Scientist: The target is large ribosomal subunit protein uL22 from Agathobacter rectalis.

Target sequence: MAKGHRSKIKRERNEVRDTRPSAKLSYARVSVQKACFVLDAIRGKSVNEALAIVTYNPRYASSLVKKLLESAIANAENNYPEKNYKAENLYVAECFANKGPTMKRIHPRAQGRAYRIEKRMSHITIVLDER

Starting binder: SDEMEALEAEDDRLSKRMDFLAEQADKLVASYERKAKEGKLSKKAEKRYLRKDDALEAAWKATQAKIEAVHEKMLQ

Predicted structure:
């Protein structure tokens, strides 16, 4: 019962679901550890500061988190007309990664014997809110 | 709402399909490794592995695209 616990309880009691703008990327081709390294750097930051951090971080995980953060910002601005969210007032309220499956592959025998590699995946979520 | 419940059910179905594809990849690797250890890894067996690996990758990417589409609809 990880990310949906509060929403299930709210539905049972006819309460309002979490209405904060968010975005998620399921089955991202990045390990939980690598995703969390980037997410830890942006947690609690304004979206403008978070964008700067992920834009200038050379890690592959930063490119995924950047796209996800941009999606969360667009969601806030486009899908919450009553709230009138503006990027300058938004910050990363929550962000986390959960372990996805690990997919095994055989590396080709181009210059040596074939060997196993493990492609680790994760599920990444970013939640924004106003300060 | 009934529409959100349908989207959640489809998301769950697609996630189970992703888990299934990962399991199939594990089985394919295990079969390859067993044949290699037994000295039974012919050029034909290696080509079959590569073909099946490509098919699993294509299925995984297609399924992930459907998941992304479902999540986009959930925002509307």
């Amino acid at each position: 019962m990880a990310k949906g616990h509060r929403s299930k309880i709210k539905r049972e009691r006819n309460e309002v679901r979490d209405t904060r703008p968010s975005a998620k990327l399921s089955y991202a081709r990045v390990s939980v550890q690598k995703a969390c390294f980037v997410l830890d750097a942006i947690r609690g930051k304004s979206v403008n500061e978070a964008l700067a951090i992920v834009t200038y971080n050379p890690r592959y995980a930063s490119s995924l988190v950047k796209k996800l953060l941009e999606s969360a910002i667009a969601n806030a601005e486009n899908n919450y007309p009553e709230k009138n969210y503006k990027a300058e007032n938004l910050y990363v309220a929550e962000c986390f990664a959960n372990k996805g499956p690990t997919m095994k592959r055989i590396h080709p025998r181009a210059q040596g014997r074939a060997y196993r590699i493990e492609k680790r995946m994760s599920h990444i979520t970013i939640v924004l809110d106003e300060r | 709402s009934d529409e959100m419940e349908a989207l959640e059910a489809e998301d769950d179905r697609l996630s189970k399909r992703m888990d299934f594809l990962a399991e199939q990849a594990d089985k394919l690797v295990a079969s390859y490794e067993r044949k290699a250890k037994e000295g039974k890894l012919s050029k034909k067996a290696e080509k079959r592995y590569l073909r099946k690996d490509d098919a699993l990758e294509a299925a995984w990417k297609a399924t992930q695209a459907k998941i992304e589409a479902v999540h986009e609809k959930m925002l509307q």

Colleague: All structures and binding effects here are predicted, not measured.

Scientist: Binder A25, in helix 1, rests on target M103. True or false: A25Q changes binding very little.

Colleague: True, as predicted, so the starting design stays the running best. Glutamine keeps M103 and hydrogen-bonds to the target's K104 backbone. Lost packing of binder D26 and D53 against target K104 and R105 may offset that.

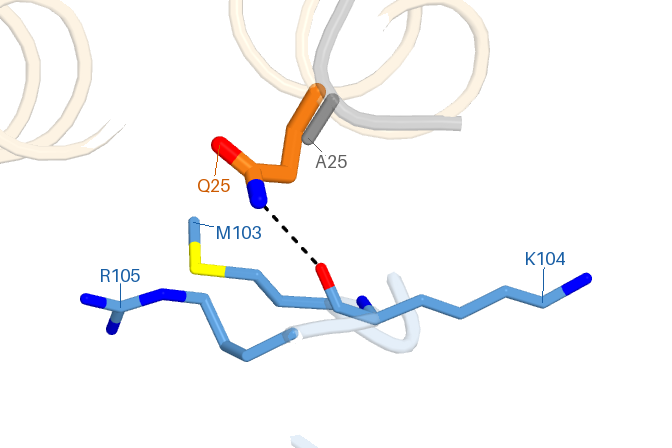
A25Q near target M103, K104 and R105, with the old side chain gray, the new one orange and target residues blue. Dashes in these pictures mark polar contacts in a single prediction; the text counts only contacts that most of the models share.

Scientist: Binder Q64, in helix 2, hydrogen-bonds to the backbone of target S26 and Y27. Gain, loss or no change from Q64I?

Colleague: A large predicted loss. Isoleucine touches target Y27, while binder W60 loses its contact there. The branched side chain probably packs too poorly to repay the missing hydrogen bonds.

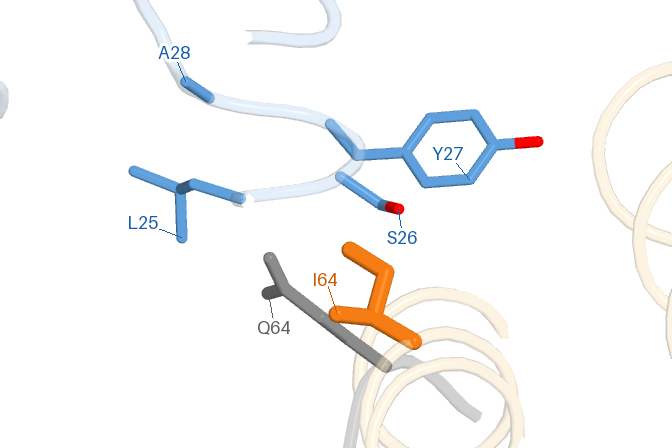
Q64I beside target L25 through A28.

Scientist: Would Q64A, replacing the same backbone-binding glutamine, tighten or loosen the grip?

Colleague: Loosen it, though the predicted loss is smaller than with isoleucine. Alanine makes no lasting contact and seems too short to reach the target strand.

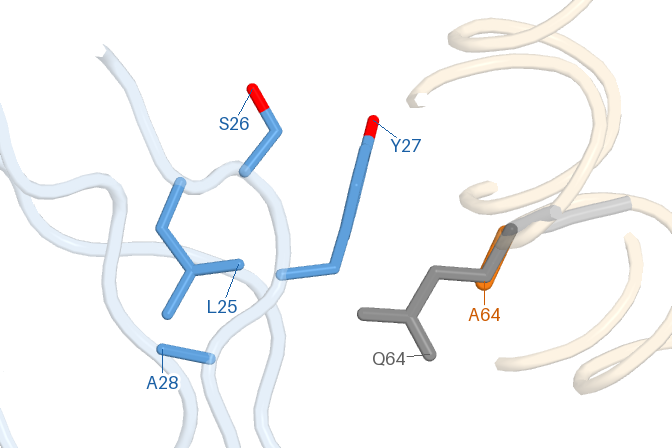
Q64A with target S26, Y27 and their neighbours.

Scientist: Binder D53, in helix 2, lies against target R105 in a salt bridge. Is it true that D53Y binds more poorly than the running best?

Colleague: Yes, predicted binding is far poorer. No reliable pose emerges, so I can only suspect the lost charge pairing or the added bulk.

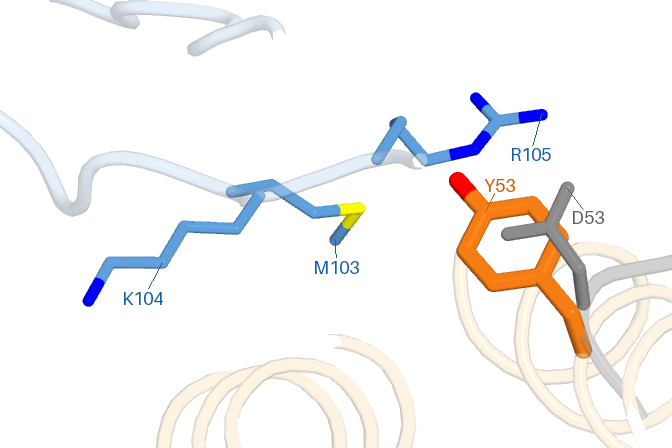
D53Y laid onto the earlier design's pose, near target M103, K104 and R105.

Scientist: Back to binder Q64 and its bonds to target S26 and Y27. Which direction does binding move with Q64D?

Colleague: Sharply downward in the prediction, with the binder's placement uncertain. Aspartate is shorter, charged and unable to donate hydrogen bonds, which may suit this strand badly.

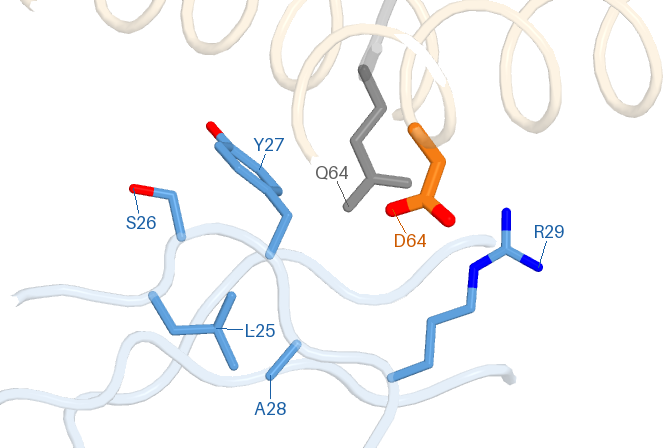
Q64D alongside target L25 through R29.

Scientist: Binder E46, in helix 2, forms a salt bridge with target R109. Would E46H hurt the grip?

Colleague: No, binding is expected to hold steady, and the mutation is not kept. Histidine finds no stable partner, while binder E5 pairs with target R11. The old bridge may be dispensable, or the new one may compensate.

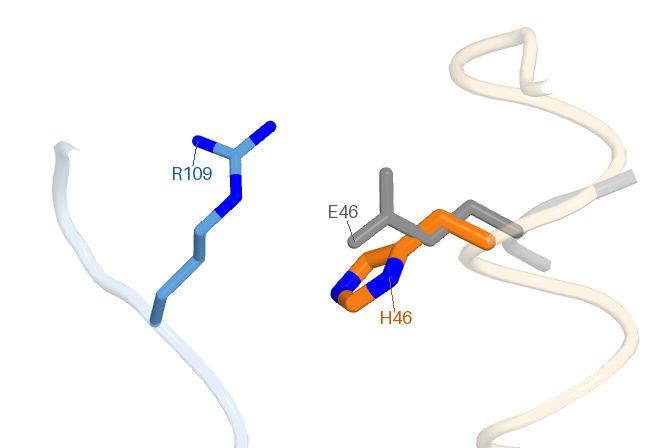
E46H and target R109.

Scientist: Binder E57, also in helix 2, pairs with target R29 and R105. True or false: E57Y changes binding very little.

Colleague: True in the model, so E57 stays. Tyrosine gives up the salt bridges but leans on target R105. Binder V29 and Y49 lose interactions with target I106, while binder L28 gains one and binder D26 bridges to target K104. These shifts may roughly cancel.

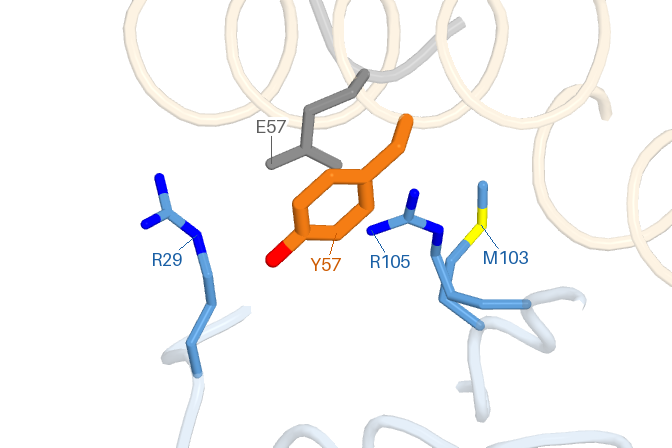
E57Y among target R29, M103 and R105.

Scientist: Binder W60, in helix 2, sits against target Y27, M103 and M121. Gain, loss or no change from W60Y?

Colleague: A large predicted gain, making this the running best. Tyrosine hydrogen-bonds to the target's Y27 backbone and contacts its R29 and M121. The site apparently favors a ring that can both pack and offer a hydroxyl to the backbone.

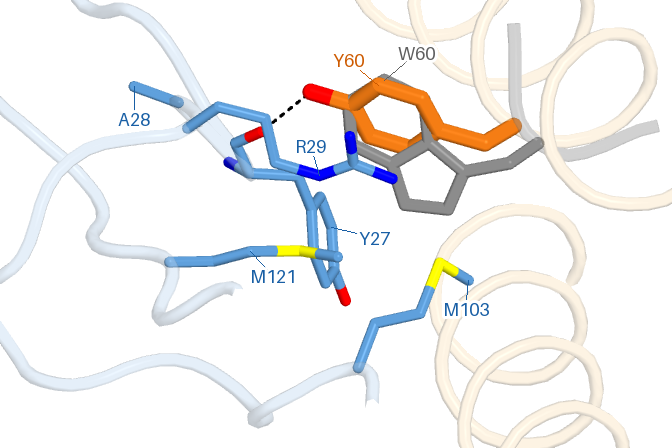
W60Y with target Y27, R29, M103 and M121.

Scientist: With Y60 carried forward, consider binder A25 again, next to target M103. Would A25E tighten or loosen the grip?

Colleague: Loosen it greatly, the prediction says, and it yields no trustworthy pose. Similarly sized glutamine is tolerated in the starting design, so the trouble is probably a charge beside the greasy methionine.

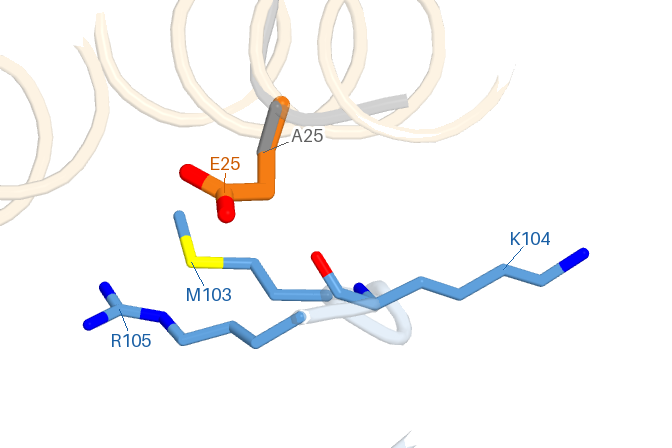
A25E near target M103, K104 and R105.

Scientist: Binder Q64 still bonds to the backbone of target S26 and Y27. Is it true that Q64F binds more poorly than the running best?

Colleague: No, it is predicted to bind more strongly and becomes the running best. Phenylalanine covers target L25, Y27 and A28. Binder D19 also gains a hydrogen bond to target Y27, and binder A22 meets target P101. A broad ring may repay the lost backbone bonds where isoleucine, alanine and aspartate cannot, though those designs also lack Y60.

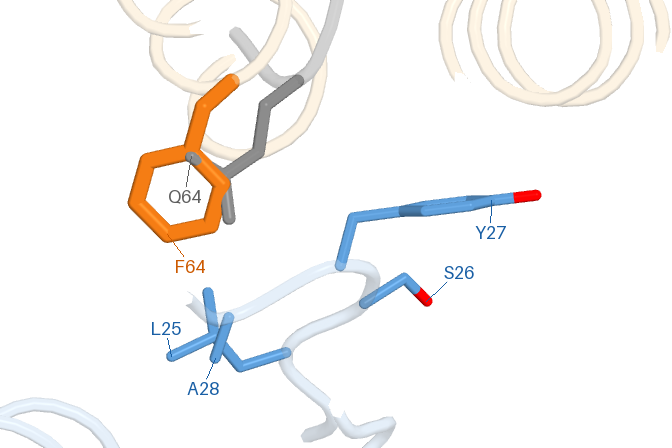
Q64F beside target L25, S26, Y27 and A28.

Scientist: In the design with Y60 and F64, binder E33 in helix 1 touches target I106 and pairs with target R116. Which direction does binding move with E33Y?

Colleague: Steeply downward, as computed. Tyrosine bonds to the backbone of target H107 and R113 and lies along target G112 through A114. The binder shifts, gaining some helix 2 contacts but losing helix 1 contacts with target K24, Y27 and P101. That displacement and the missing R116 bridge probably outweigh the additions.

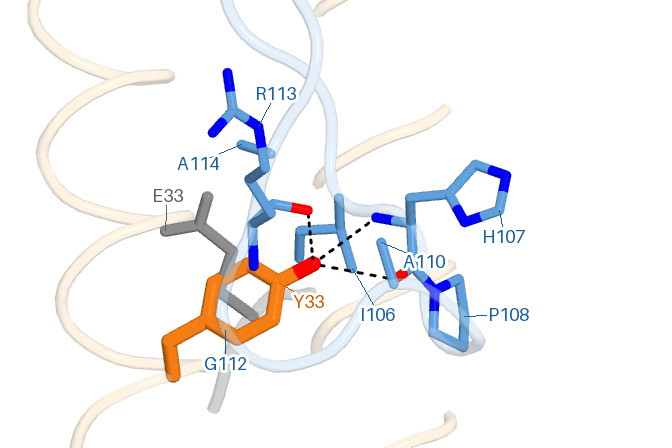
E33Y with target I106, H107, G112, R113 and A114.

Scientist: Binder L21, in helix 1, only grazes target M103. Would L21V hurt the grip?

Colleague: Yes, it weakens predicted binding. Valine does settle against M103, but amid other rearrangements, binder Y60 loses its bond to the target's Y27 backbone, and salt bridges to target K24 and R29 disappear. The cost may be indirect, and valine also suits helices less well than leucine.

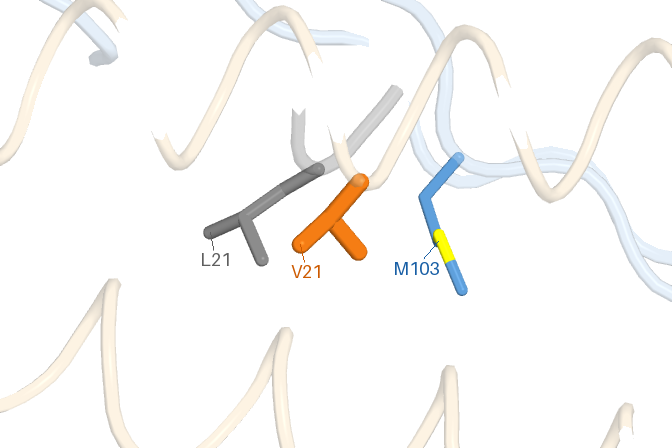
L21V next to target M103.

Scientist: Binder Q76, in the loop at the chain's end, just brushes target N79. True or false: Q76N changes binding very little.

Colleague: False; modelled binding deteriorates greatly. Asparagine has no persistent contact, binder D11 loses target K24, and binder F64 loses target A28. The contacts don't explain so large an effect from this mutation.

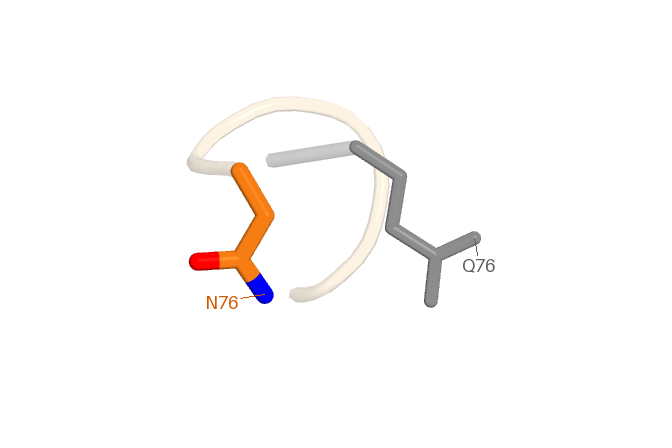
Q76N, with the old binder laid onto the new pose and no target residue near enough to draw.

Scientist: Binder Y60 now bonds to the backbone of target Y27 and R29 and nestles against target R29, M103 and M121. Gain, loss or no change from reverting with Y60W?

Colleague: A large computed loss. Tryptophan touches all those residues but makes none of the backbone bonds, and binder F64 and E68 lose some packing. This supports the idea that tyrosine's hydroxyl matters more than extra bulk.

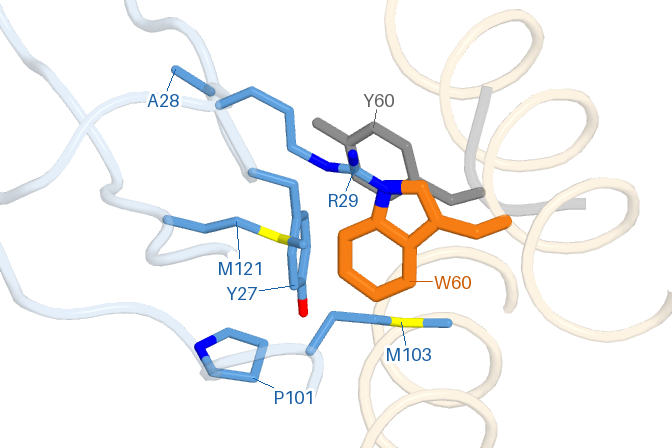
Y60W among target Y27, R29, M103 and M121.

Scientist: Binder E68, in helix 2, contacts target L25 and forms a salt bridge with target K67. Would E68Q tighten or loosen the grip?

Colleague: Neither, by the prediction, so E68 stays. Glutamine keeps L25 and bonds to the target's S26 backbone, perhaps making up for the salt bridge and for binder F64 leaving target A28.

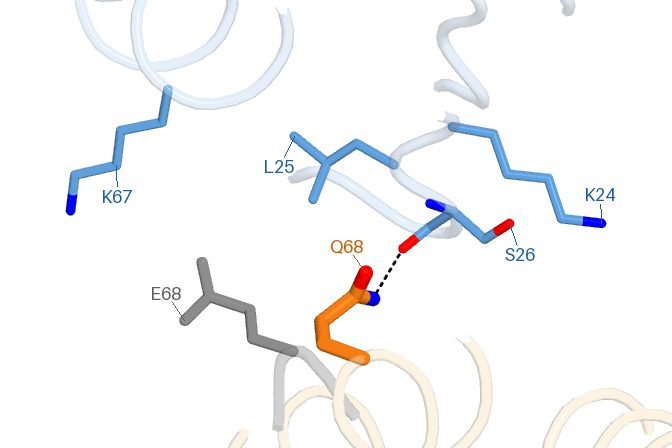
E68Q near target K24, L25, S26 and K67.

Scientist: Return to binder Y60, with its backbone bonds and its packing on the target's methionines. Is it true that Y60R binds more poorly than the running best?

Colleague: Yes, far more poorly in the model. Arginine reaches target M103 and I117 without the backbone bonds, and the binder moves, reshuffling its helix 1 contacts. A flexible, charged chain seems a poor substitute for the ring, especially near the target's positive R29.

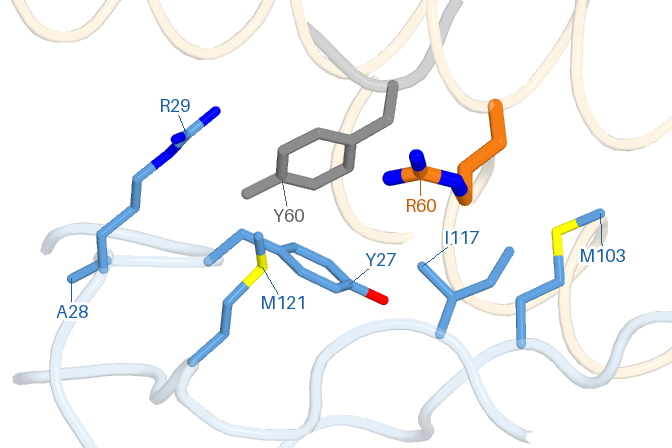
Y60R with target Y27, R29, M103, I117 and M121.

Scientist: Which design is best overall?

Colleague: The one carrying W60Y and Q64F, with a confidently modelled interface and far better predicted binding than the start.

Its sequence: SDEMEALEAEDDRLSKRMDFLAEQADKLVASYERKAKEGKLSKKAEKRYLRKDDALEAAYKATFAKIEAVHEKMLQ

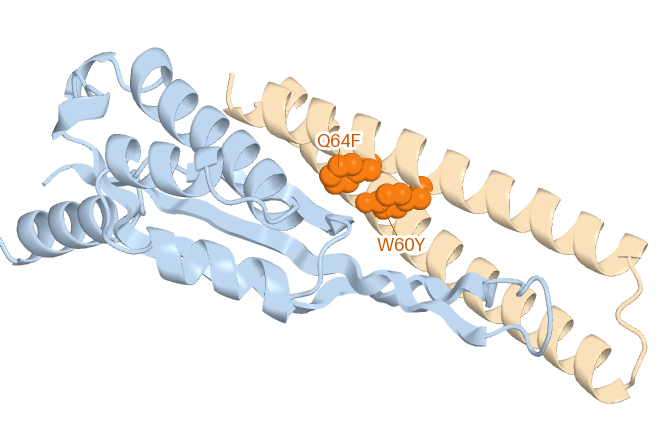
The final complex, with the target pale blue, the binder pale orange, and binder Y60 and F64 as orange spheres.

Scientist: What does this target want from a binder?

Colleague: The predictions favor aromatic side chains on helix 2 facing target L25 through R29. Tyrosine at binder position 60 bonds to that backbone while packing against target M103 and M121, and phenylalanine at 64 spreads over the strand.

They also favor keeping binder E33 and D53 opposite target R116 and R105, although only tyrosine replacements support this. Binder V29, Y32 and Y49 surround target I106, but no mutation tests them. The salt bridges from binder positions 46, 57 and 68 each look replaceable.

For predicted binding, avoid tryptophan or arginine at binder position 60, and isoleucine, alanine or aspartate at 64. Position 25 accepts alanine or glutamine but not glutamate. Keep binder L21 and Q76 too, since even conservative mutations at these lightly touching positions are predicted to weaken the grip.